# Reshaping a minibinder for a Picosynechococcus protein

The target is SYNPCC7002_A1590, an uncharacterized protein from Picosynechococcus sp.

Target sequence: MAIRFQALEVVALSVPEAPRPIQEYLQDIDCLVGAIADPERTEKIAPDQYQLKMRPIGFLDLYKFQPIVTLKIWCDRHYQVHIKSLDYQLRGLEPFMKGFKLDVTGRLQPIADEQEQWLLEGEADLQVKLELPPPLWFTPKALVKKTGDRLLREILQRIKGQLLDQLVRDYQVWANGTRENSACGDRLETHP

Starting binder, 73 residues: PMSILEKFAMMITVAPMTVIVKAEILAVEAEEERERREGGEGEEERERRRELRRALNEILLKLQDFFQKIANQ

Folding the sequences together gives this model.
């Protein structure tokens, strides 16, 4: 018996004025990934695909687990940045999280308002599916779904705020010509 | 310090676990309510259910604490 939790968040944020355009910043996806992920734990596995292997974490004295996330991240020809989860592995907890699937999609686009001020506009859609264990087959699924949806919304809202704050700060550093202080350094290594 | 994507991955792992444990506690509470109205269980079955409820509550508290620790980084 499967259940699906879902949350949707929309984004609108003013872009501070800077000497270089936001569109140029958004095109360098390796720099964007460096702003929001740990480069020592992130591997570029294809031109638009990144694998993040988190630290193994001990939890509840009995469990060690390691999230491994594969993301497709790209900028289209209209300067819209897209993100899509391709795979999510929860190493260490697989027997207890049967049928677990993560689906994340997002987009972020620079647009100009009528005063030629730049905005970042977009949305994120988070879905988590899993199979309910047998003891829960007779539990009201509507209550379980409501609880899960609320928690996913809280996660999305927090991550949205932190991600947007970080991207704007990194953009301002990058745009003012201080490359060593932005995430656009050469920290994301690709092997020949 | 935890990167934004690492924080996200940790939180989306813990949230489903928290929801499942909450649901199992509700299921145990529903069984306790039925026993109060109808009876018919032996003492050994009631004790096993109490032990399960205690374990689930302990797990829930640890999950909630872990989630808040991640969220507040």
């Amino acid at each position: 018996m499967a259940i699906r939790f879902q949350a949707l968040e929309v984004v609108a944020l003013s872009v501070p004025e800077a000497p270089r355009p936001i569109q140029e910043y958004l095109q360098d996806i390796d720099c964007l990934v460096g702003a929001i992920a740990d480069p020592e734990r992130t591997e570029k596995i294809a031109p638009d695909q990144y694998q993040l292997k988190m630290r193994p974490i001990g939890f509840l004295d009995l469990y060690k687990f390691q999230p491994i996330v594969t993301l497709k991240i790209w900028c289209d020809r209209h300067y819209q940045v897209h993100i899509k989860s391709l795979d999510y592995q929860l190493r260490g907890l697989e027997p207890f999280m049967k049928g677990f699937k993560l689906d994340v999609t997002g987009r972020l686009q620079p647009i100009a308002d009528e005063q030629e001020q730049w905005l970042l506009e977009g949305e994120a859609d988070l879905q988590v599916k899993l199979e309910l264990p047998p003891p829960l087959w007779f539990t009201p699924k509507a209550l379980v779904k409501k609880t899960g949806d609320r928690l996913l919304r809280e996660i999305l809202q927090r991550i949205k705020g932190q991600l947007l704050d970080q991207l704007v700060r990194d953009y301002q550093v990058w745009a003012n010509g201080t490359r060593e202080n932005s995430a656009c350094g050469d920290r994301l290594e690709t092997h020949p | 310090p935890m990167s934004i994507l690492e924080k996200f991955a940790m939180m989306i792992t813990v949230a489903p676990m928290t929801v499942i444990v909450k649901a199992e506690i509700l299921a145990v509470e529903a069984e306790e309510e039925r026993e109060r109205r109808e009876g018919g269980e032996g003492e050994e079955e009631r004790e096993r259910r109490r032990e399960l409820r205690r374990a689930l509550n302990e797990i829930l508290l640890k999950l909630q604490d872990f989630f808040q620790k991640i969220a507040n980084q």

The site is a long, mostly hydrophobic surface of strands and helices. The binder's first helix runs from target Ile36 and Ile159, past Tyr88 and Leu126, toward Leu136 and Leu143. Its second helix meets target Phe59, Ile155 and Arg158.

All structures and outcomes here come from a prediction model and its interface score, with no experiment to confirm them. Each candidate is built on, and compared with, the best so far: the working design.

## Asn72Val

Valine in place of Asn72 leaves computed binding about level. The asparagine, at the end of the second helix, only grazes target Arg158, and valine finds no lasting partner. The starting design stays.

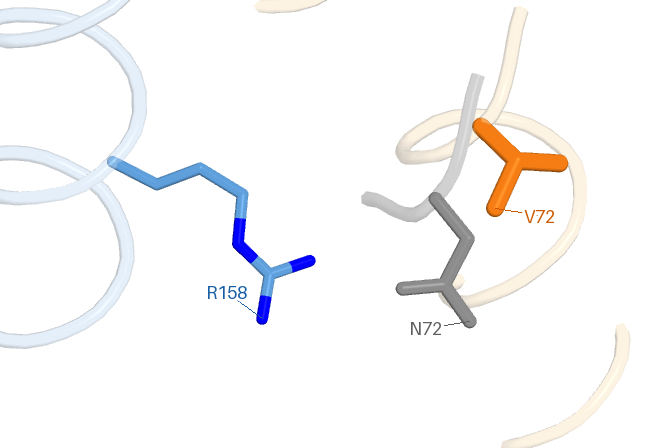
Valine in place of Asn72 near target Arg158, with the old side chain gray, the new one orange and the target's residues blue. The close-ups each come from a single predicted structure, whose polar contacts are dashed; the text counts only contacts that most of the models share.

## Ser3Met, Ile4Met, Glu6Asp and Ala9Tyr

With methionine in place of Ser3 and Ile4, aspartate in place of Glu6 and tyrosine in place of Ala9, the candidate scores about the same and is set aside. Tyrosine reaches target Val69, Tyr88, Leu102 and Val104, while the shorter aspartate loses the salt bridge to target Arg55. Gains and losses may cancel.

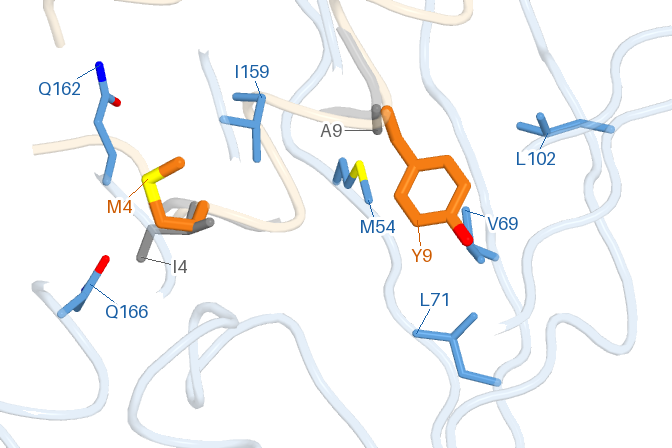
Ile4Met and Ala9Tyr with target Met54, Val69 and Ile159.

## Pro1Asn, Thr13Val and Ile20Leu

Asparagine in place of Pro1, valine in place of Thr13 and leucine in place of Ile20 make predicted binding stronger. Valine gives up a hydrogen bond to target Tyr88 but stays against Phe65 and Leu90, which may prefer a methyl group to a hydroxyl. Binder Asn1 has no steady contact, and Leu20 keeps only target Leu130. No replacement can be credited alone, and all three enter the working design.

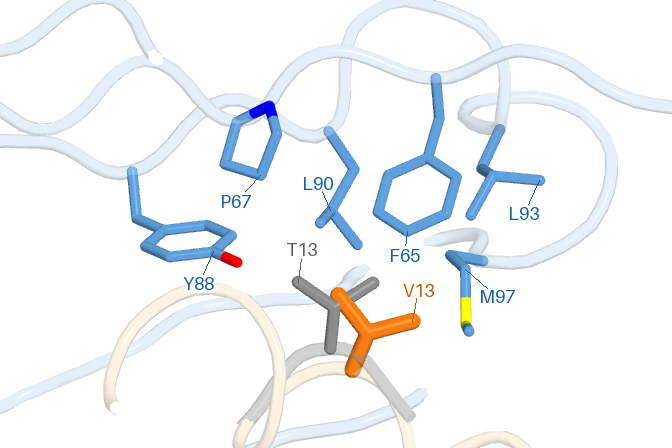
Thr13Val among target Phe65, Tyr88 and Leu90.

## Val13Ile, Asn57Met and Phe66Leu

Isoleucine in place of Val13, methionine in place of Asn57 and leucine in place of Phe66 hardly move the score. Isoleucine adds target Pro67 and Tyr88, but leucine only brushes target Ile57 and Phe59, where the ring rested. Binder position 57 stays out of contact. None is kept.

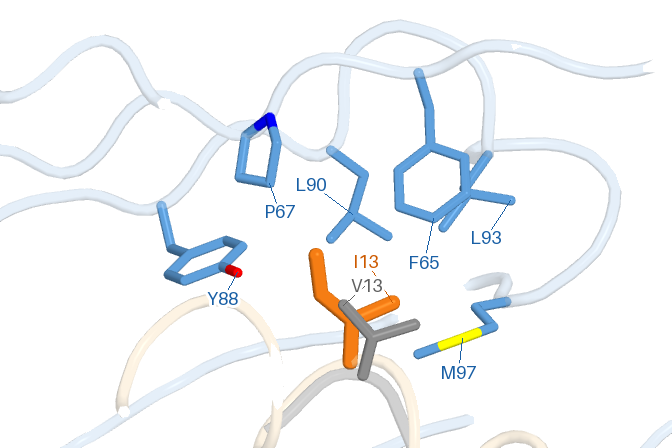
Val13Ile beside target Phe65, Pro67 and Tyr88.

## Phe8Leu

With leucine in place of Phe8, computed binding goes down sharply. The ring, early in the first helix, spans target Val104, Leu126, Ile155 and Ile159, whereas leucine holds only Ile159. Both are hydrophobic, so size and shape probably matter in this pocket.

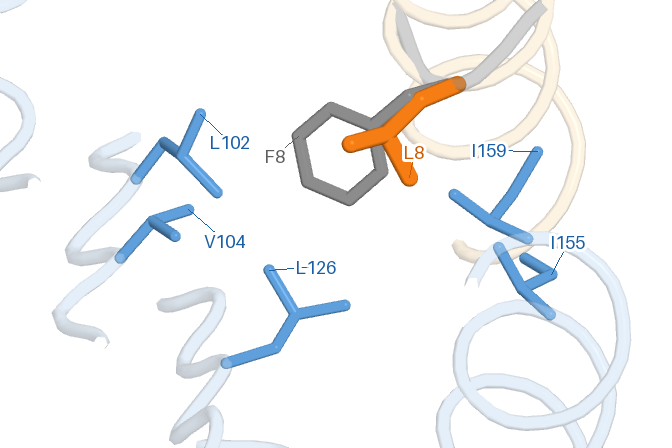
Phe8Leu amid target Val104, Leu126, Ile155 and Ile159.

## Ser3Phe, Glu6Gln, Ala23Tyr and Phe67Val

This candidate puts phenylalanine in place of Ser3, glutamine in place of Glu6, tyrosine in place of Ala23 and valine in place of Phe67. It scores far below the working design. Both new rings add contacts, but glutamine loses the salt bridge to target Arg55, and valine lets go of target Glu154 and Ile155. Either loss could contribute.

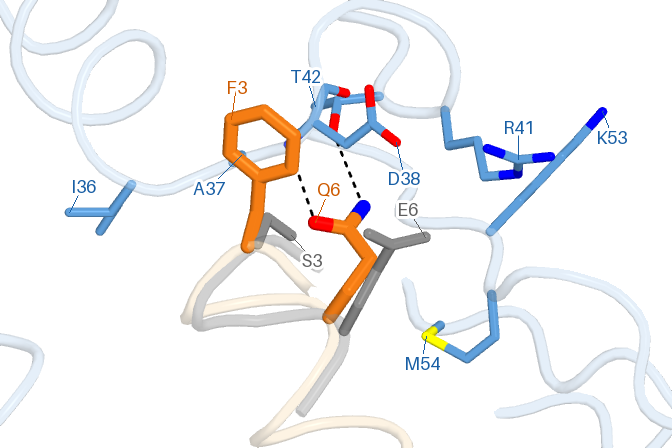
Glu6Gln and Ser3Phe near target Ile36, Asp38 and Thr42.

## Glu6Val, Ala9Phe, Met11Phe and Ile12Asp

Valine in place of Glu6, phenylalanine in place of Ala9 and Met11, and aspartate in place of Ile12 leave predicted binding far weaker. The model cannot place this binder reliably, so its contacts are unknown. One plausible cause is the charge at position 12, where isoleucine lay against target Phe100, Leu102 and Leu126.

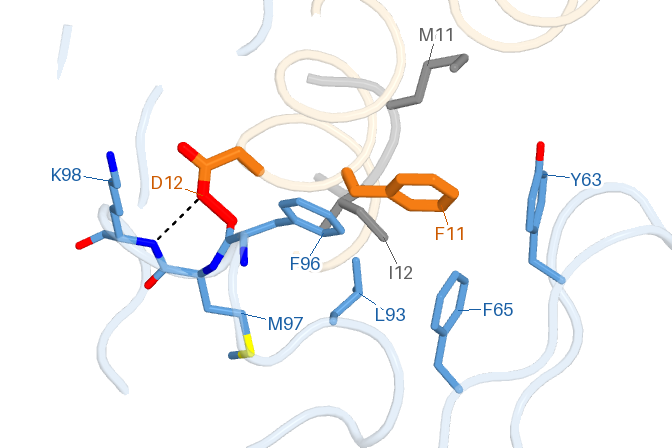
Ile12Asp and Met11Phe, with the old binder laid onto the new pose, near target Tyr63, Phe65 and Phe96.

## Leu20Met

Methionine in place of Leu20 is probably inferior by the score. It keeps target Leu130 and adds Pro133, but elsewhere binder Glu6 loses its salt bridge and Met17 leaves target Met97. The local contacts alone do not explain a decline.

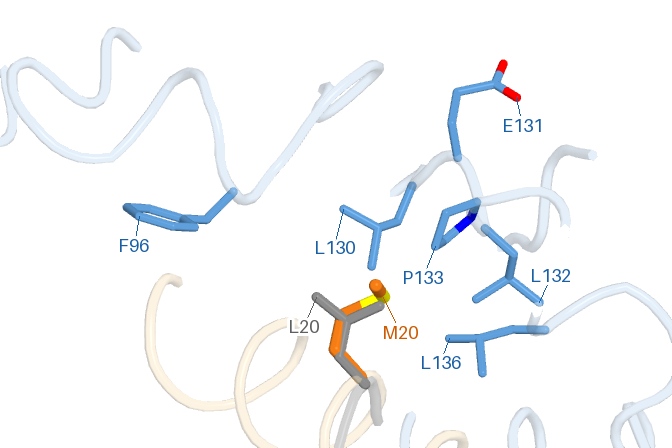
Leu20Met next to target Leu130, Pro133 and Leu136.

## Ala9Glu

Glutamate in place of Ala9 sends computed binding down. Alanine offered a backbone hydrogen bond to target Tyr88; glutamate keeps it, adds a side-chain bond and presses against target Met54 and Val69. The cost of burying a charge among these nonpolar neighbors likely outweighs the extra contacts.

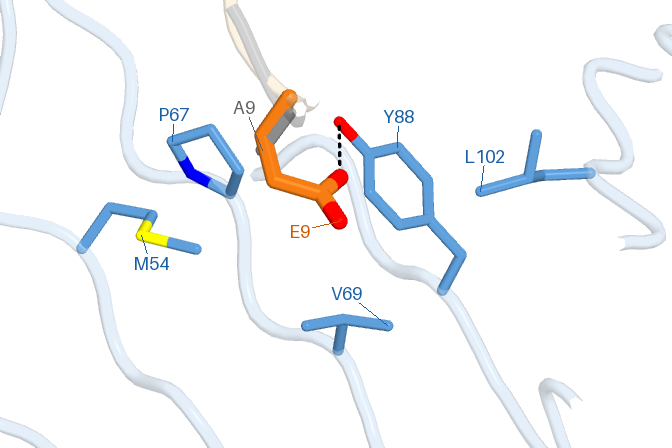
Ala9Glu with target Met54, Val69 and Tyr88.

## Leu5Met, Met17Gly and Thr18Ile

Methionine in place of Leu5, glycine in place of Met17 and isoleucine in place of Thr18 produce a near tie and are not retained. Binder positions 5 and 18 keep their partners. Glycine surrenders target Phe59 and Met97, suggesting those contacts are dispensable in this combination.

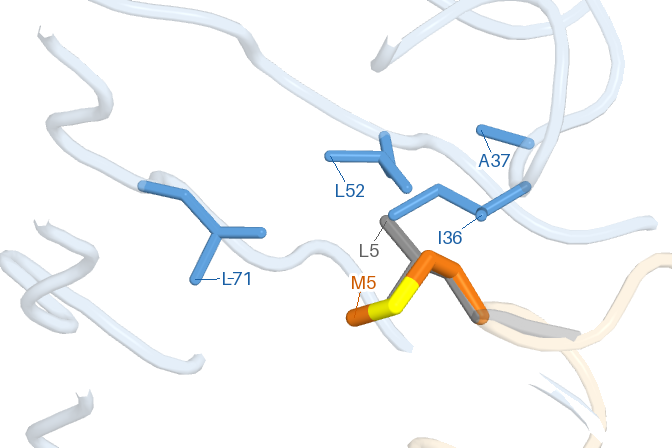
Leu5Met against target Ile36, Ala37 and Leu52.

## Asn1Glu, Ile4Leu, Met11Leu and Val14Ile

With glutamate in place of Asn1, leucine in place of Ile4 and Met11, and isoleucine in place of Val14, predicted binding is essentially unchanged. The leucines preserve much of the hydrophobic packing, and position 4 keeps its backbone hydrogen bond to target Ile36. The other two replacements make no steady contact. The working design stands.

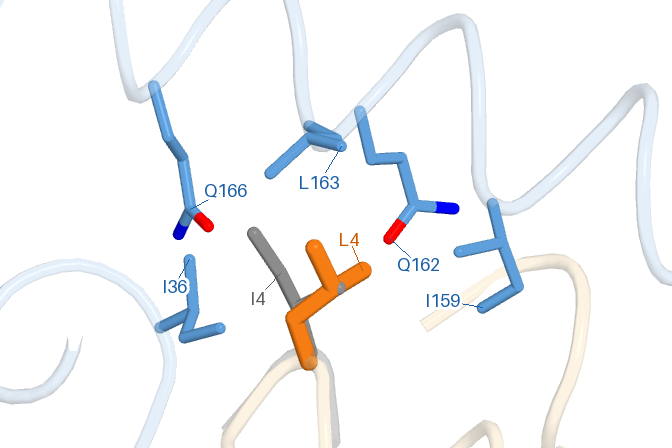
Ile4Leu among target Ile36, Ile159 and Leu163.

## Phe8Leu, Ala9Val and Lys62Glu

Leucine in place of Phe8, valine in place of Ala9 and glutamate in place of Lys62 score far below the working design. Valine gains hydrophobic contacts, but glutamate approaches the like charge of target Asp61, and leucine again holds only target Ile159. Given its effect alone, losing the ring could explain the drop.

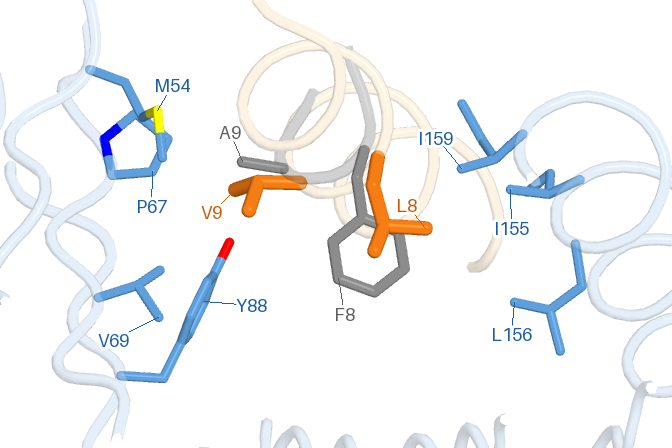
Ala9Val and Phe8Leu with target Met54, Val69 and Ile159.

## Leu5Met, Phe8Leu, Ile12Thr and Val19Thr

A candidate with methionine in place of Leu5, leucine in place of Phe8 and threonine in place of Ile12 and Val19 is inferior by the score. Binder Met5 keeps the same partners, Thr12 has fewer, and Thr19 adds target Thr147 and Gly148. Leucine merely skims the ring's former pocket, making it the leading suspect.

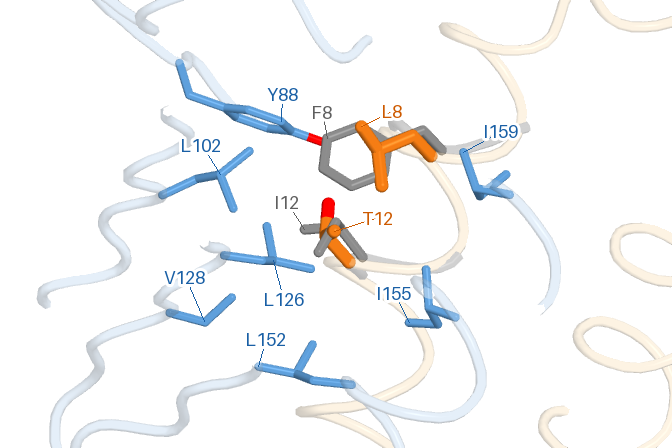
Ile12Thr and Phe8Leu near target Leu102, Leu126 and Ile159.

## Glu6Trp, Val19Tyr and Lys22Tyr

With tryptophan in place of Glu6 and tyrosine in place of Val19 and Lys22, computed binding goes down steeply. No dependable pose emerges. The old side chains met target Arg55, Phe5 and Thr147 respectively, and three bulky rings may not fit there.

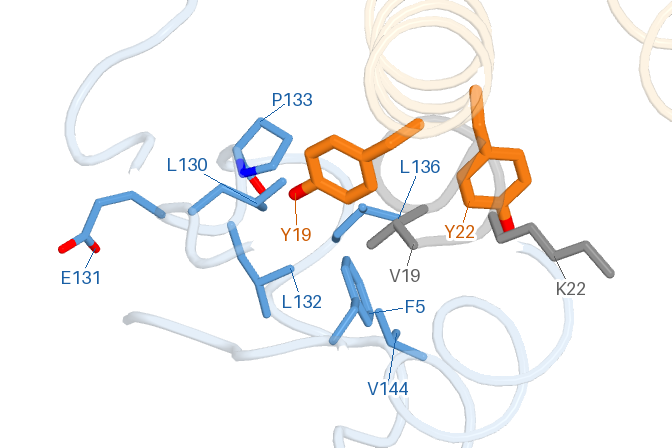
Val19Tyr and Lys22Tyr with target Phe5, Leu130 and Val144.

## Ser3Val, Ile12Met, Phe67Ser and Ala71Asn

Valine in place of Ser3, methionine in place of Ile12, serine in place of Phe67 and asparagine in place of Ala71 make predicted binding much weaker. Valine adds contacts and asparagine hydrogen-bonds to target Arg158, but positions 12 and 67 both lose target Ile155. Binder Ile4 also loses its backbone bond to target Ile36, so the damage may be shared.

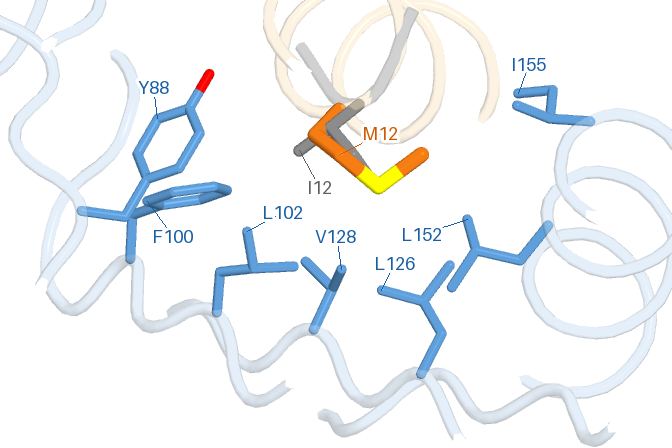
Ile12Met among target Tyr88, Leu102, Leu126 and Ile155.

## Glu35Lys

Lysine in place of Glu35 scores above the working design and is carried forward. Neither side chain, well along the first helix, steadily touches the target, and binder Glu6 even loses its salt bridge. The contacts do not explain this gain.

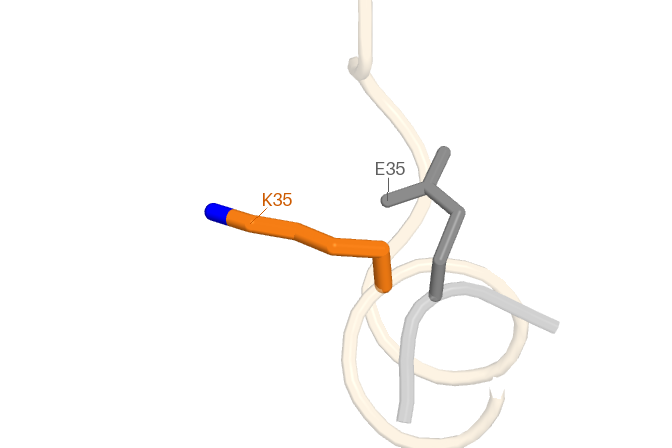
Glu35Lys, with no target residue close enough to draw.

## Leu5Met, Ala9Val, Ile12Thr and Gln68Glu

With methionine in place of Leu5, valine in place of Ala9, threonine in place of Ile12 and glutamate in place of Gln68, computed binding goes up slightly. Methionine keeps the same partners, valine adds target Val69, and threonine hydrogen-bonds to target Tyr88. Glutamate forms a salt bridge with target Arg158, despite nearby Glu154. All four are kept, though their separate contributions are unknown.

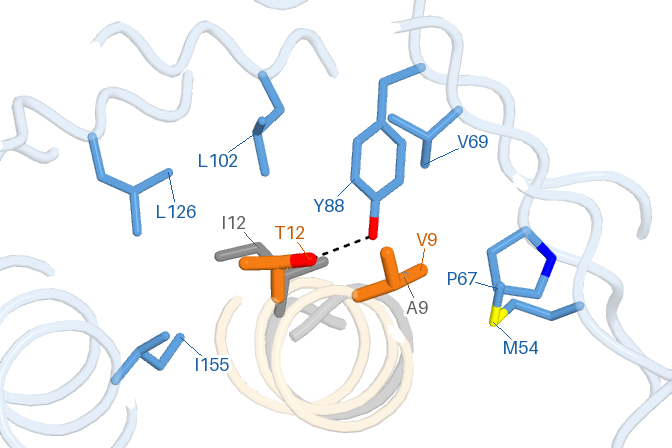
Ile12Thr and Ala9Val beside target Val69, Tyr88 and Leu126.

## The final design

This last candidate is the best overall and scores far above the start. It carries Asn1, Met5, Val9, Thr12, Val13, Leu20, Lys35 and Glu68.

Final sequence: NMSIMEKFVMMTVVAPMTVLVKAEILAVEAEEERKRREGGEGEEERERRRELRRALNEILLKLQDFFEKIANQ

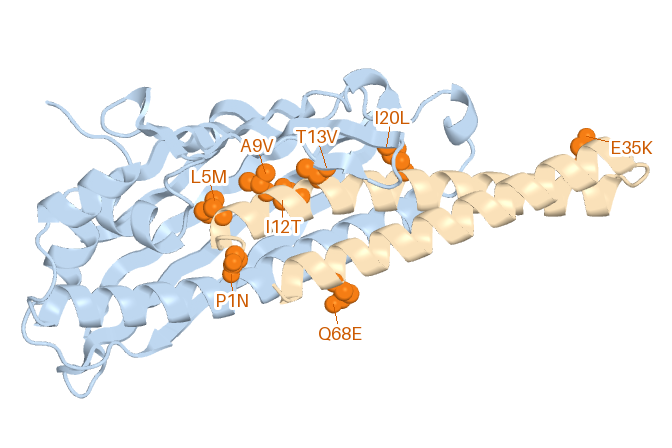
The final complex, with the target pale blue, the binder pale orange and side chains that differ from the start as orange spheres.

## What this target wants

The predictions favor a largely hydrophobic first helix, anchored by binder Phe8 between target Val104, Leu126, Ile155 and Ile159. Nonpolar residues suit binder positions 4 and 5, whose backbones hydrogen-bond to target Ile36. The best candidates have compact, uncharged side chains around target Tyr88: alanine or valine at binder position 9, isoleucine or threonine at 12, and valine at 13.

On the second helix, they appear to favor Phe67 against target Ile155 and to accept Glu68 beside target Arg158, though neither is tested alone. Lysine at binder position 35 helps the score for unclear reasons.

The clearest things to avoid are leucine at position 8 and a negative charge at 9. Combined replacements also caution against aspartate at 12, a small residue at 67, and bulky rings at 6, 19 and 22 together.